The target is a DUF2325 domain-containing protein from Sandaracinus amylolyticus, or possibly one domain of it: MRLALIGGISRSADTYRKLAGDMGHALEVHDGEVGGRGSVGLRSVIARADVVLVLTDVNSHGAVGIARREAREAGKPAVLLRRCGLARLRALLETL

The starting design is a 75-residue minibinder: MNVKVYFEVLLLFKLDDGTIQFEGKVTYGELVKLVAAFADEVKEIILKTAEGKEFKFTEFEDFKKELKKLVKEAQ

Predicted structure:
């Protein structure tokens, strides 16, 4: 399954991708920037994903709104949560 | 159960450190799995359907029973 993580920090992204990969999934990380051309990349990441995770602590309200809208328009389920550490990501991936 | 029956839902999990919100189209099986993933952390589950009905659960078995009813009504 492919997951999109919106709002992930680039330095931590490799750890999250490795966890997903070890469990047979693929994780794509987007930093949540939507100004300028950032929203184009966001739409593409969401379109490739089976599930979209939107971190509400690190994204602006506008970025969260755009991510929710793009997921809905692409027919992708969205999960909004304040933060997603490795334990939460693992728990989610074990059920998928 | 009919394979490929989708629900348009808003699902809220209340935890000690905030709320996890799920929204979108899901099958019955996917919805049960999502709830199970957070079952140990969750204090309350709130399910809102596209028709505007709202259900609150503190027990996973009650959630599953109501969800099965919603599947039958969707058929």

The site is an exposed target strand, Ala78 to Arg82, with its flanking loops and neighboring helices. The binder's second strand pairs with it, Gln21 and Glu23 forming backbone hydrogen bonds with target Leu80 and Ala78. Binder Ile20 rests against Leu81 and Arg88, and Phe22 against Pro77 and Val79. Glu23 also forms a salt bridge with target Arg68, as Asp17 and Glu41 do with Arg88. From the binder's first helix, Lys33 and Ala37 meet target Thr95, and Phe38 meets Arg88.

All structures and changes in binding described here come from prediction, not measurement. Each design is compared with the template, the best design up to that point, and mutations always refer to the binder.

## Design 1: E23L/K25A

E23L/K25A comes out behind the starting design in the prediction. The binder can no longer be placed reliably on the target. Leucine cannot reproduce the salt bridge from Glu23 to target Arg68, whereas Lys25 only grazes target Pro77 to begin with. The lost charge pair is the likelier cause, though the mutations are not tested separately.

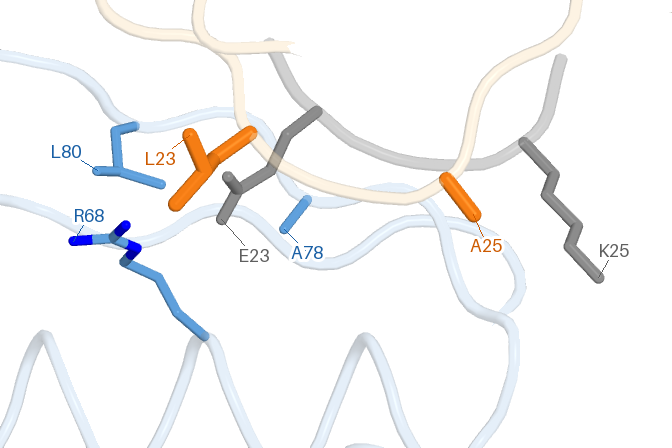
E23L/K25A with target Arg68, Ala78 and Leu80, showing old side chains in gray, new ones in orange and target residues in blue. In every panel, a dashed line is a polar contact in that particular model; the discussion ignores those that don't recur across predictions.

## Design 2: Y6E

Y6E ranks better and becomes the template. Neither tyrosine nor glutamate at this loop position keeps contact with the target. Elsewhere, binder Thr19 extends the strand pairing to target Arg82, Leu15 settles against Arg88, and Phe38 reaches Ala91. Added negative charge may suit an arginine-rich site, but any effect appears to be indirect.

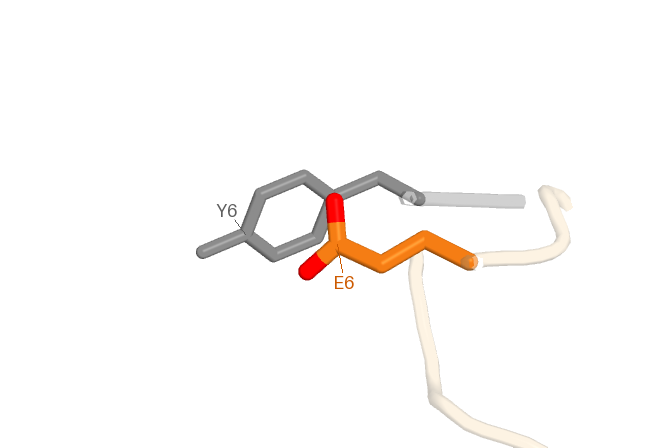
Y6E, with no target residue near enough to be drawn.

## Design 3: A36G/V42L

With A36G/V42L the modelled interface improves greatly, and both mutations are carried forward. Position 36, in the first helix, and position 42, in a loop, stay clear of the target before and after. Binder Asp17 moves its salt bridge from target Arg88 to Arg83, lies against Arg83, and gains a backbone hydrogen bond to Arg88, while Phe22 loses touch with Val79. A better-seated Asp17 loop could account for the gain, but neither mutation can be credited alone.

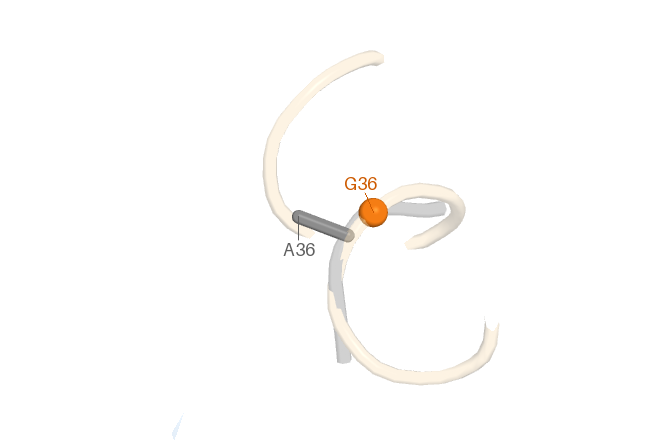
A36G, with no target residue close enough to show.

## Design 4: Q21F/E23Y

Q21F/E23Y scores far below the template. No dependable binding geometry emerges. In the template, Gln21 pairs with and leans on target Leu80, while Glu23 links Ala78 and Arg68. Aromatic residues can still make backbone hydrogen bonds, so the likelier problems are their bulk on this face of the strand and the missing negative charge.

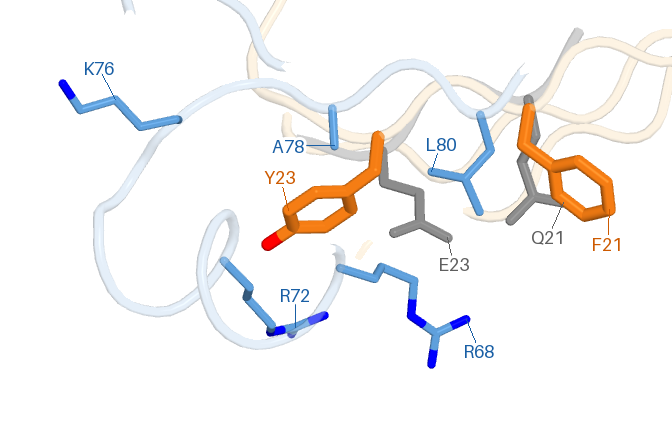
Q21F/E23Y with target Arg68, Arg72, Lys76, Ala78 and Leu80.

## Design 5: G18D/A37P

G18D/A37P is computed to be strongly unfavorable. Both positions go from glancing contact to closer engagement. Asp18 hydrogen-bonds to the backbone of target Arg82 and forms a salt bridge with Arg88, and Pro37 presses against Ala91, Leu92 and Thr95. However, binder Leu15 leaves Arg88, and Asp17 loses its packing with Arg83 and its hydrogen bond to Arg88. Replacing a loop glycine and putting proline in a helix both restrict the backbone, and either could cost more than the new contacts return.

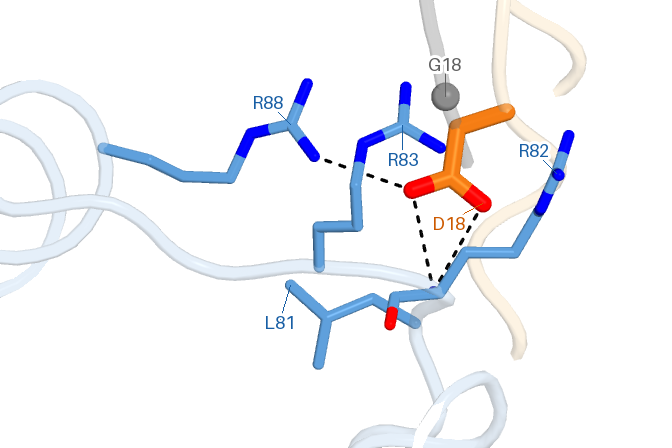
G18D with target Leu81, Arg82, Arg83 and Arg88.

## Design 6: L10Y/E23N

L10Y/E23N ranks much worse. Leu10, in the first strand, brushes target Arg68, but Tyr10 makes no lasting contact. Neutral Asn23 loses both the Arg68 salt bridge and the pairing with Ala78, and lies against target Arg72 instead. The binder slides along the target strand, so that Asp17 pairs with Arg82 and Thr19 with Leu80. This suggests that Glu23 helps set the register, meaning which residues face each other across the paired strands.

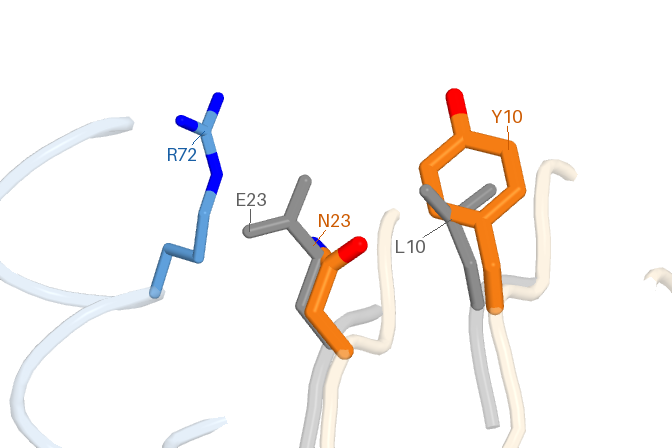
L10Y/E23N with target Arg72, the old binder overlaid on the new pose.

## Design 7: L15F/E23A

The modelled interface deteriorates sharply with L15F/E23A. Phe15 rests on target Arg88 as leucine does, and Ala23 keeps the backbone bond to Ala78 but has nothing to offer Arg68. Binder Asp17 also swings from Arg83 back to Arg88. Backbone pairing at position 23 thus seems insufficient without the acid, although the larger residue at 15 may share the blame.

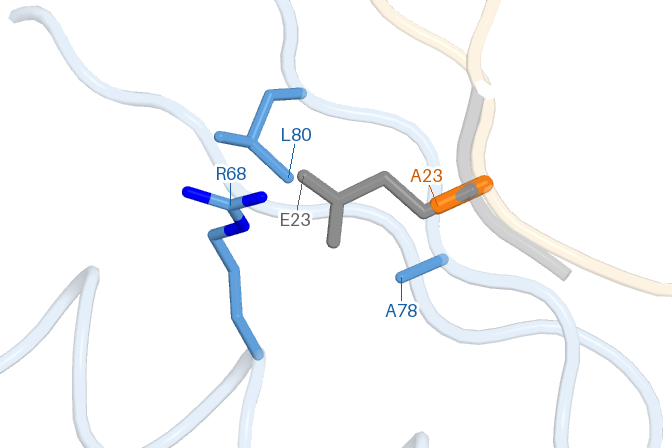
E23A with target Arg68, Ala78 and Leu80.

## Design 8: K72E

K72E leaves the prediction essentially unchanged and is not kept. This position in the binder's second helix does not engage the target with either charge. Simply making the binder more negative is apparently not enough.

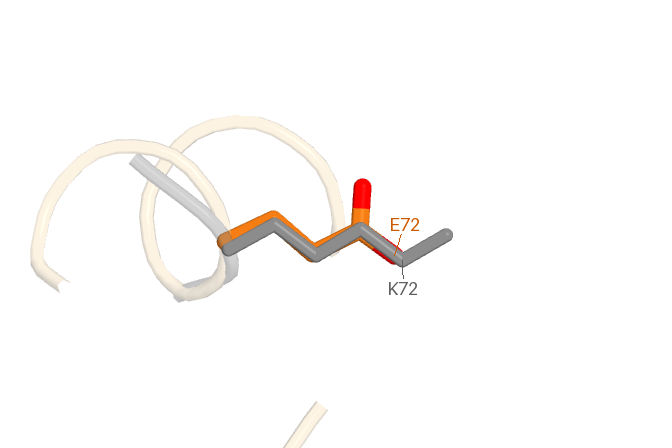
K72E, with no target residue within drawing range.

## Design 9: F22I

F22I comes out far behind in the prediction. Phe22 lies against target Pro77, whereas Ile22 contacts Val79 and leaves Pro77 to binder Val26. Further along, Leu15 comes off Arg88, and Asp17 loses its packing with Arg83 while gaining bonds to Arg82 and Arg88. Because the mutation is alone, it shows that hydrophobicity at 22 does not suffice. Aromatic rings stack well on proline, and a shorter, branched side chain probably cannot hold the strand in the same way.

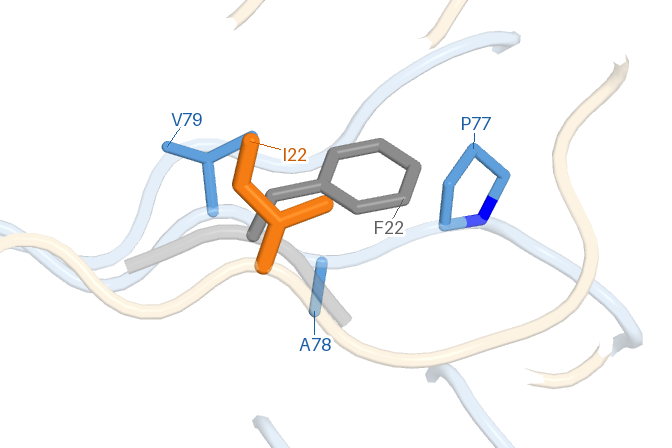
F22I with target Pro77, Ala78 and Val79.

## Design 10: I20L/E23D

I20L/E23D is computed to be highly unfavorable. Although both mutations are conservative, the predicted placement of the binder becomes uncertain. Aspartate keeps the charge of Glu23 but is one methylene shorter and may not reach target Arg68. Leucine changes the shape presented to target Leu81 and favors strands less than isoleucine does. Either difference could be responsible.

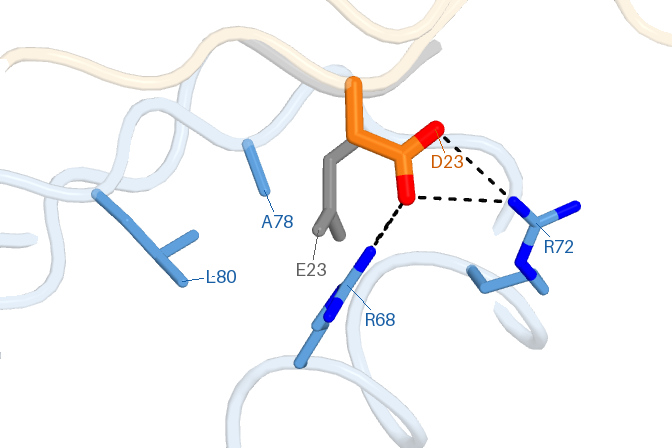
E23D with target Arg68, Arg72, Ala78 and Leu80.

## Design 11: G18D/Q21E

G18D/Q21E scores well below the template, by a large margin. Glu21 keeps the backbone pairing with target Leu80 and adds a salt bridge to Arg68. Asp18 bonds to the backbone of Arg82 and Arg83 and pairs with Arg88. Yet Leu15 and Asp17 lose the same contacts as in design 5, which also carries G18D. The repetition points to Asp18 disturbing the loop, perhaps by crowding another acid beside Asp17, though it is never tested alone.

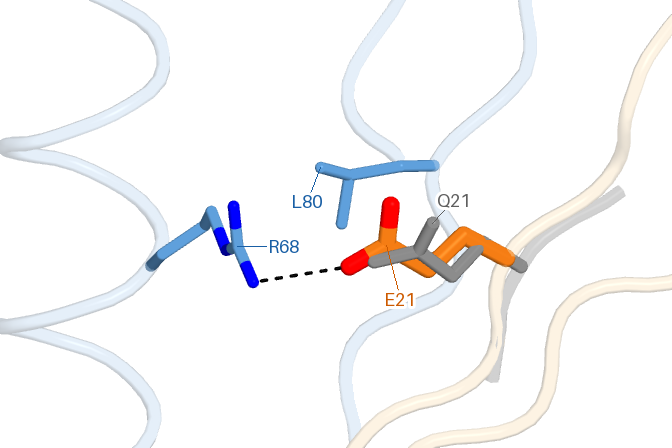
Q21E with target Arg68 and Leu80.

## Design 12: D17Q/K33T

D17Q/K33T ranks far worse. The prediction yields no trustworthy arrangement of the two chains. Glutamine removes the charge with which Asp17 holds target Arg83, and threonine shortens the side chain that reaches target Thr95, besides being less suited to a helix. The loop and the helix may both lose their hold, and their shares cannot be separated.

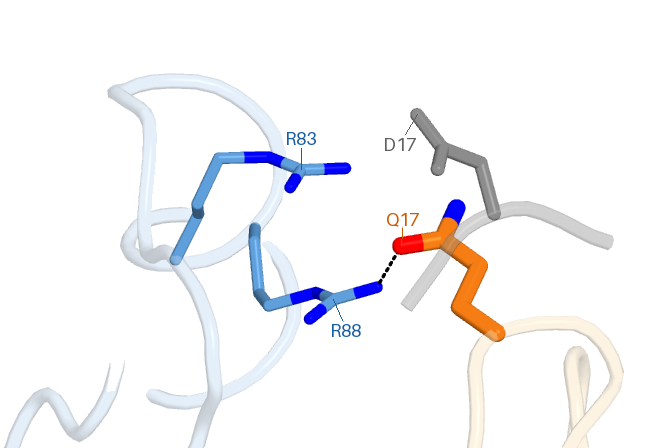
D17Q with target Arg83 and Arg88.

## Design 13: V5L/K72E

V5L/K72E comes out ahead in the prediction and is the new template. Neither position maintains contact with the target, before or after. Since K72E alone makes no difference on the same template, the gain probably comes from Leu5, in a loop near the N-terminus, or from the combination. The interface contacts offer no explanation.

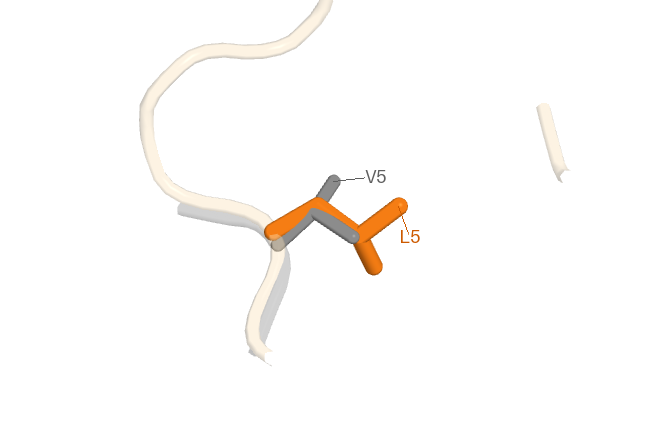
V5L, with no target residue close enough to appear.

## Design 14: F22V/E23F

With F22V/E23F the modelled interface deteriorates severely. The binder adopts a different position, in which Val22 pairs with target Leu80 and Arg82 and lies against Leu81 and Cys84, while Phe23 rests on Arg82. The original links to Pro77, Ala78 and Arg68 are gone, as are the contacts of Leu15 and Ile20 with Arg88 and of Lys33 with Thr95. With both ring and acid replaced, the strand seems to lose what fixes its register.

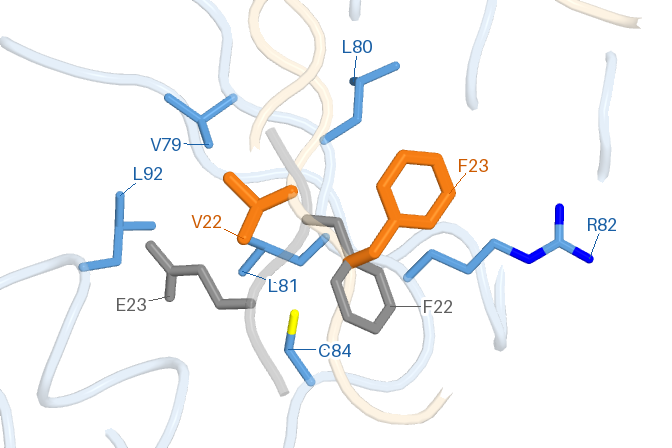
F22V/E23F with target Val79, Leu80, Leu81, Arg82, Cys84 and Leu92, the old binder superimposed on the new pose.

## Design 15: L12R

L12R ranks level with the template, which stays in place. Neither side chain at this first-strand position engages the target, which may be why a new positive charge is tolerated. Binder Ile20 and Gln21 lose their packing with target Arg88 and Leu80, respectively, at no evident cost.

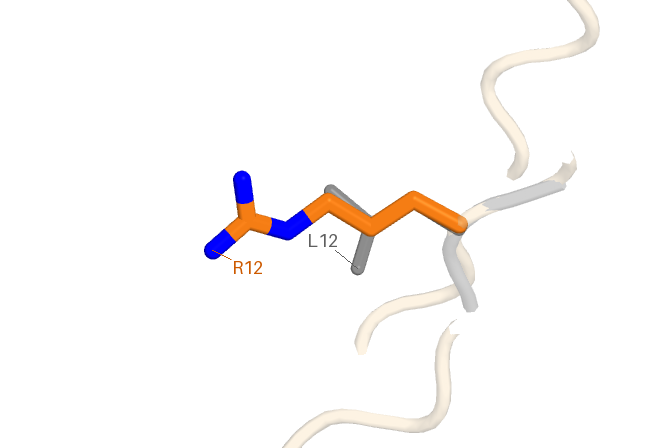
L12R, with no target residue near enough to draw.

## Design 16: L10F/K33D

L10F/K33D is computed to be very unfavorable. Phe10 gives up the faint contact with target Arg68, as Tyr10 does in design 6. Asp33 only skims target Thr95, against which the long lysine chain lies, and it brings a negative charge toward target Glu94. Binder Asp17 and Ile20 also loosen from Arg83 and Arg88. A short acid plausibly suits this patch poorly, but the ring at 10 may also contribute.

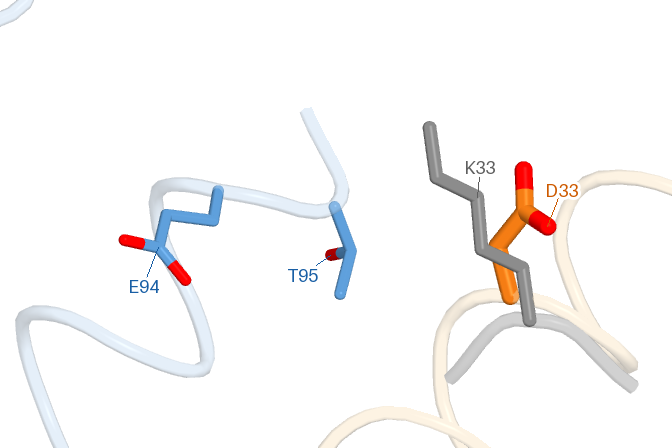
K33D with target Glu94 and Thr95.

## Design 17: L31M

L31M scores about even with the template and is not carried forward. The swap keeps a hydrophobic side chain at a first-helix position that stays out of the interface. Asp17 and Ile20 lose the same packing against target Arg83 and Arg88 as in design 16, so those losses alone are unlikely to explain that result.

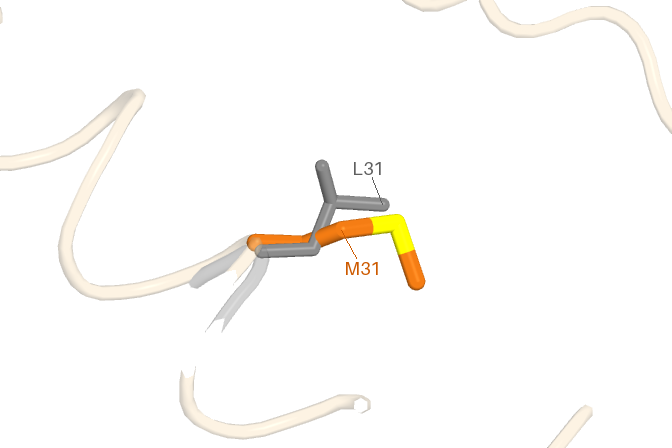
L31M, with no target residue in range of the close-up.

## Design 18: V3E/K48T

V3E/K48T scores above the template, and both mutations are kept. Position 3, near the N-terminus, and position 48, in the third strand, make no persistent target contact in either form. Both mutations make the binder more negative, and threonine suits a strand, but the contacts do not account for the gain.

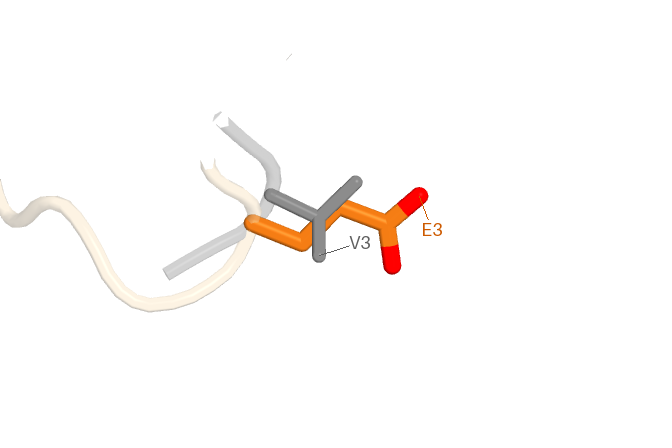
V3E, with no target residue close enough to be included.

## What the target wants

Design 18 is the best overall. It carries V3E/V5L/Y6E/A36G/V42L/K48T/K72E, ranks far better than the starting design, and has a confidently predicted interface.

Its sequence is: MNEKLEFEVLLLFKLDDGTIQFEGKVTYGELVKLVGAFADELKEIILTTAEGKEFKFTEFEDFKKELKKLVEEAQ

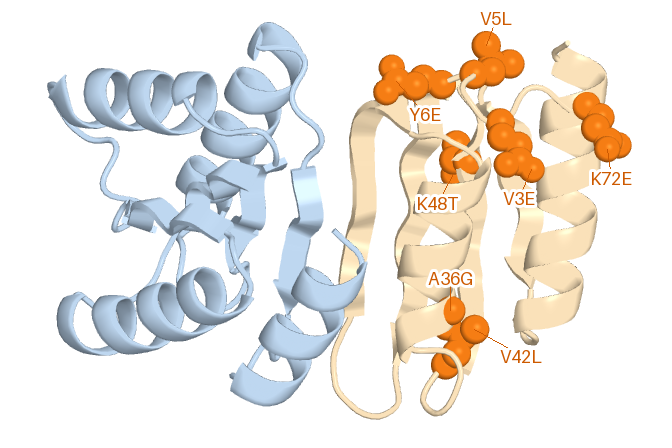
The final complex, with the target in pale blue, the binder in pale orange and side chains that differ from the start as orange spheres.

The predictions favor a strand whose Thr19, Gln21 and Glu23 pair through the backbone with target Arg82, Leu80 and Ala78. Along it, they favor a branched hydrophobic Ile20 against Leu81 and Arg88, an aromatic Phe22 on Pro77, and a glutamate at 23 long enough to reach Arg68. The case for Phe22 rests on a single mutation. That for Glu23 rests on every replacement faring worse, always alongside a second change.

Around the strand, the favored binder places Asp17 at target Arg83, Glu41 and Leu15 at Arg88, Phe38 against Ala91 and Leu92, and a long side chain, Lys33, on Thr95.

The predictions disfavor smaller branched residues at 22 and the removal or shortening of the acid at 23. With less certainty, they also count against a neutral residue at 17, aspartate in place of Gly18, short side chains at 33, aromatic rings at 10 and proline at 37. Extra salt bridges do not guarantee a better result. Every computed gain comes from positions outside direct contact, so the favored course is to preserve the contacting residues and vary the scaffold around them.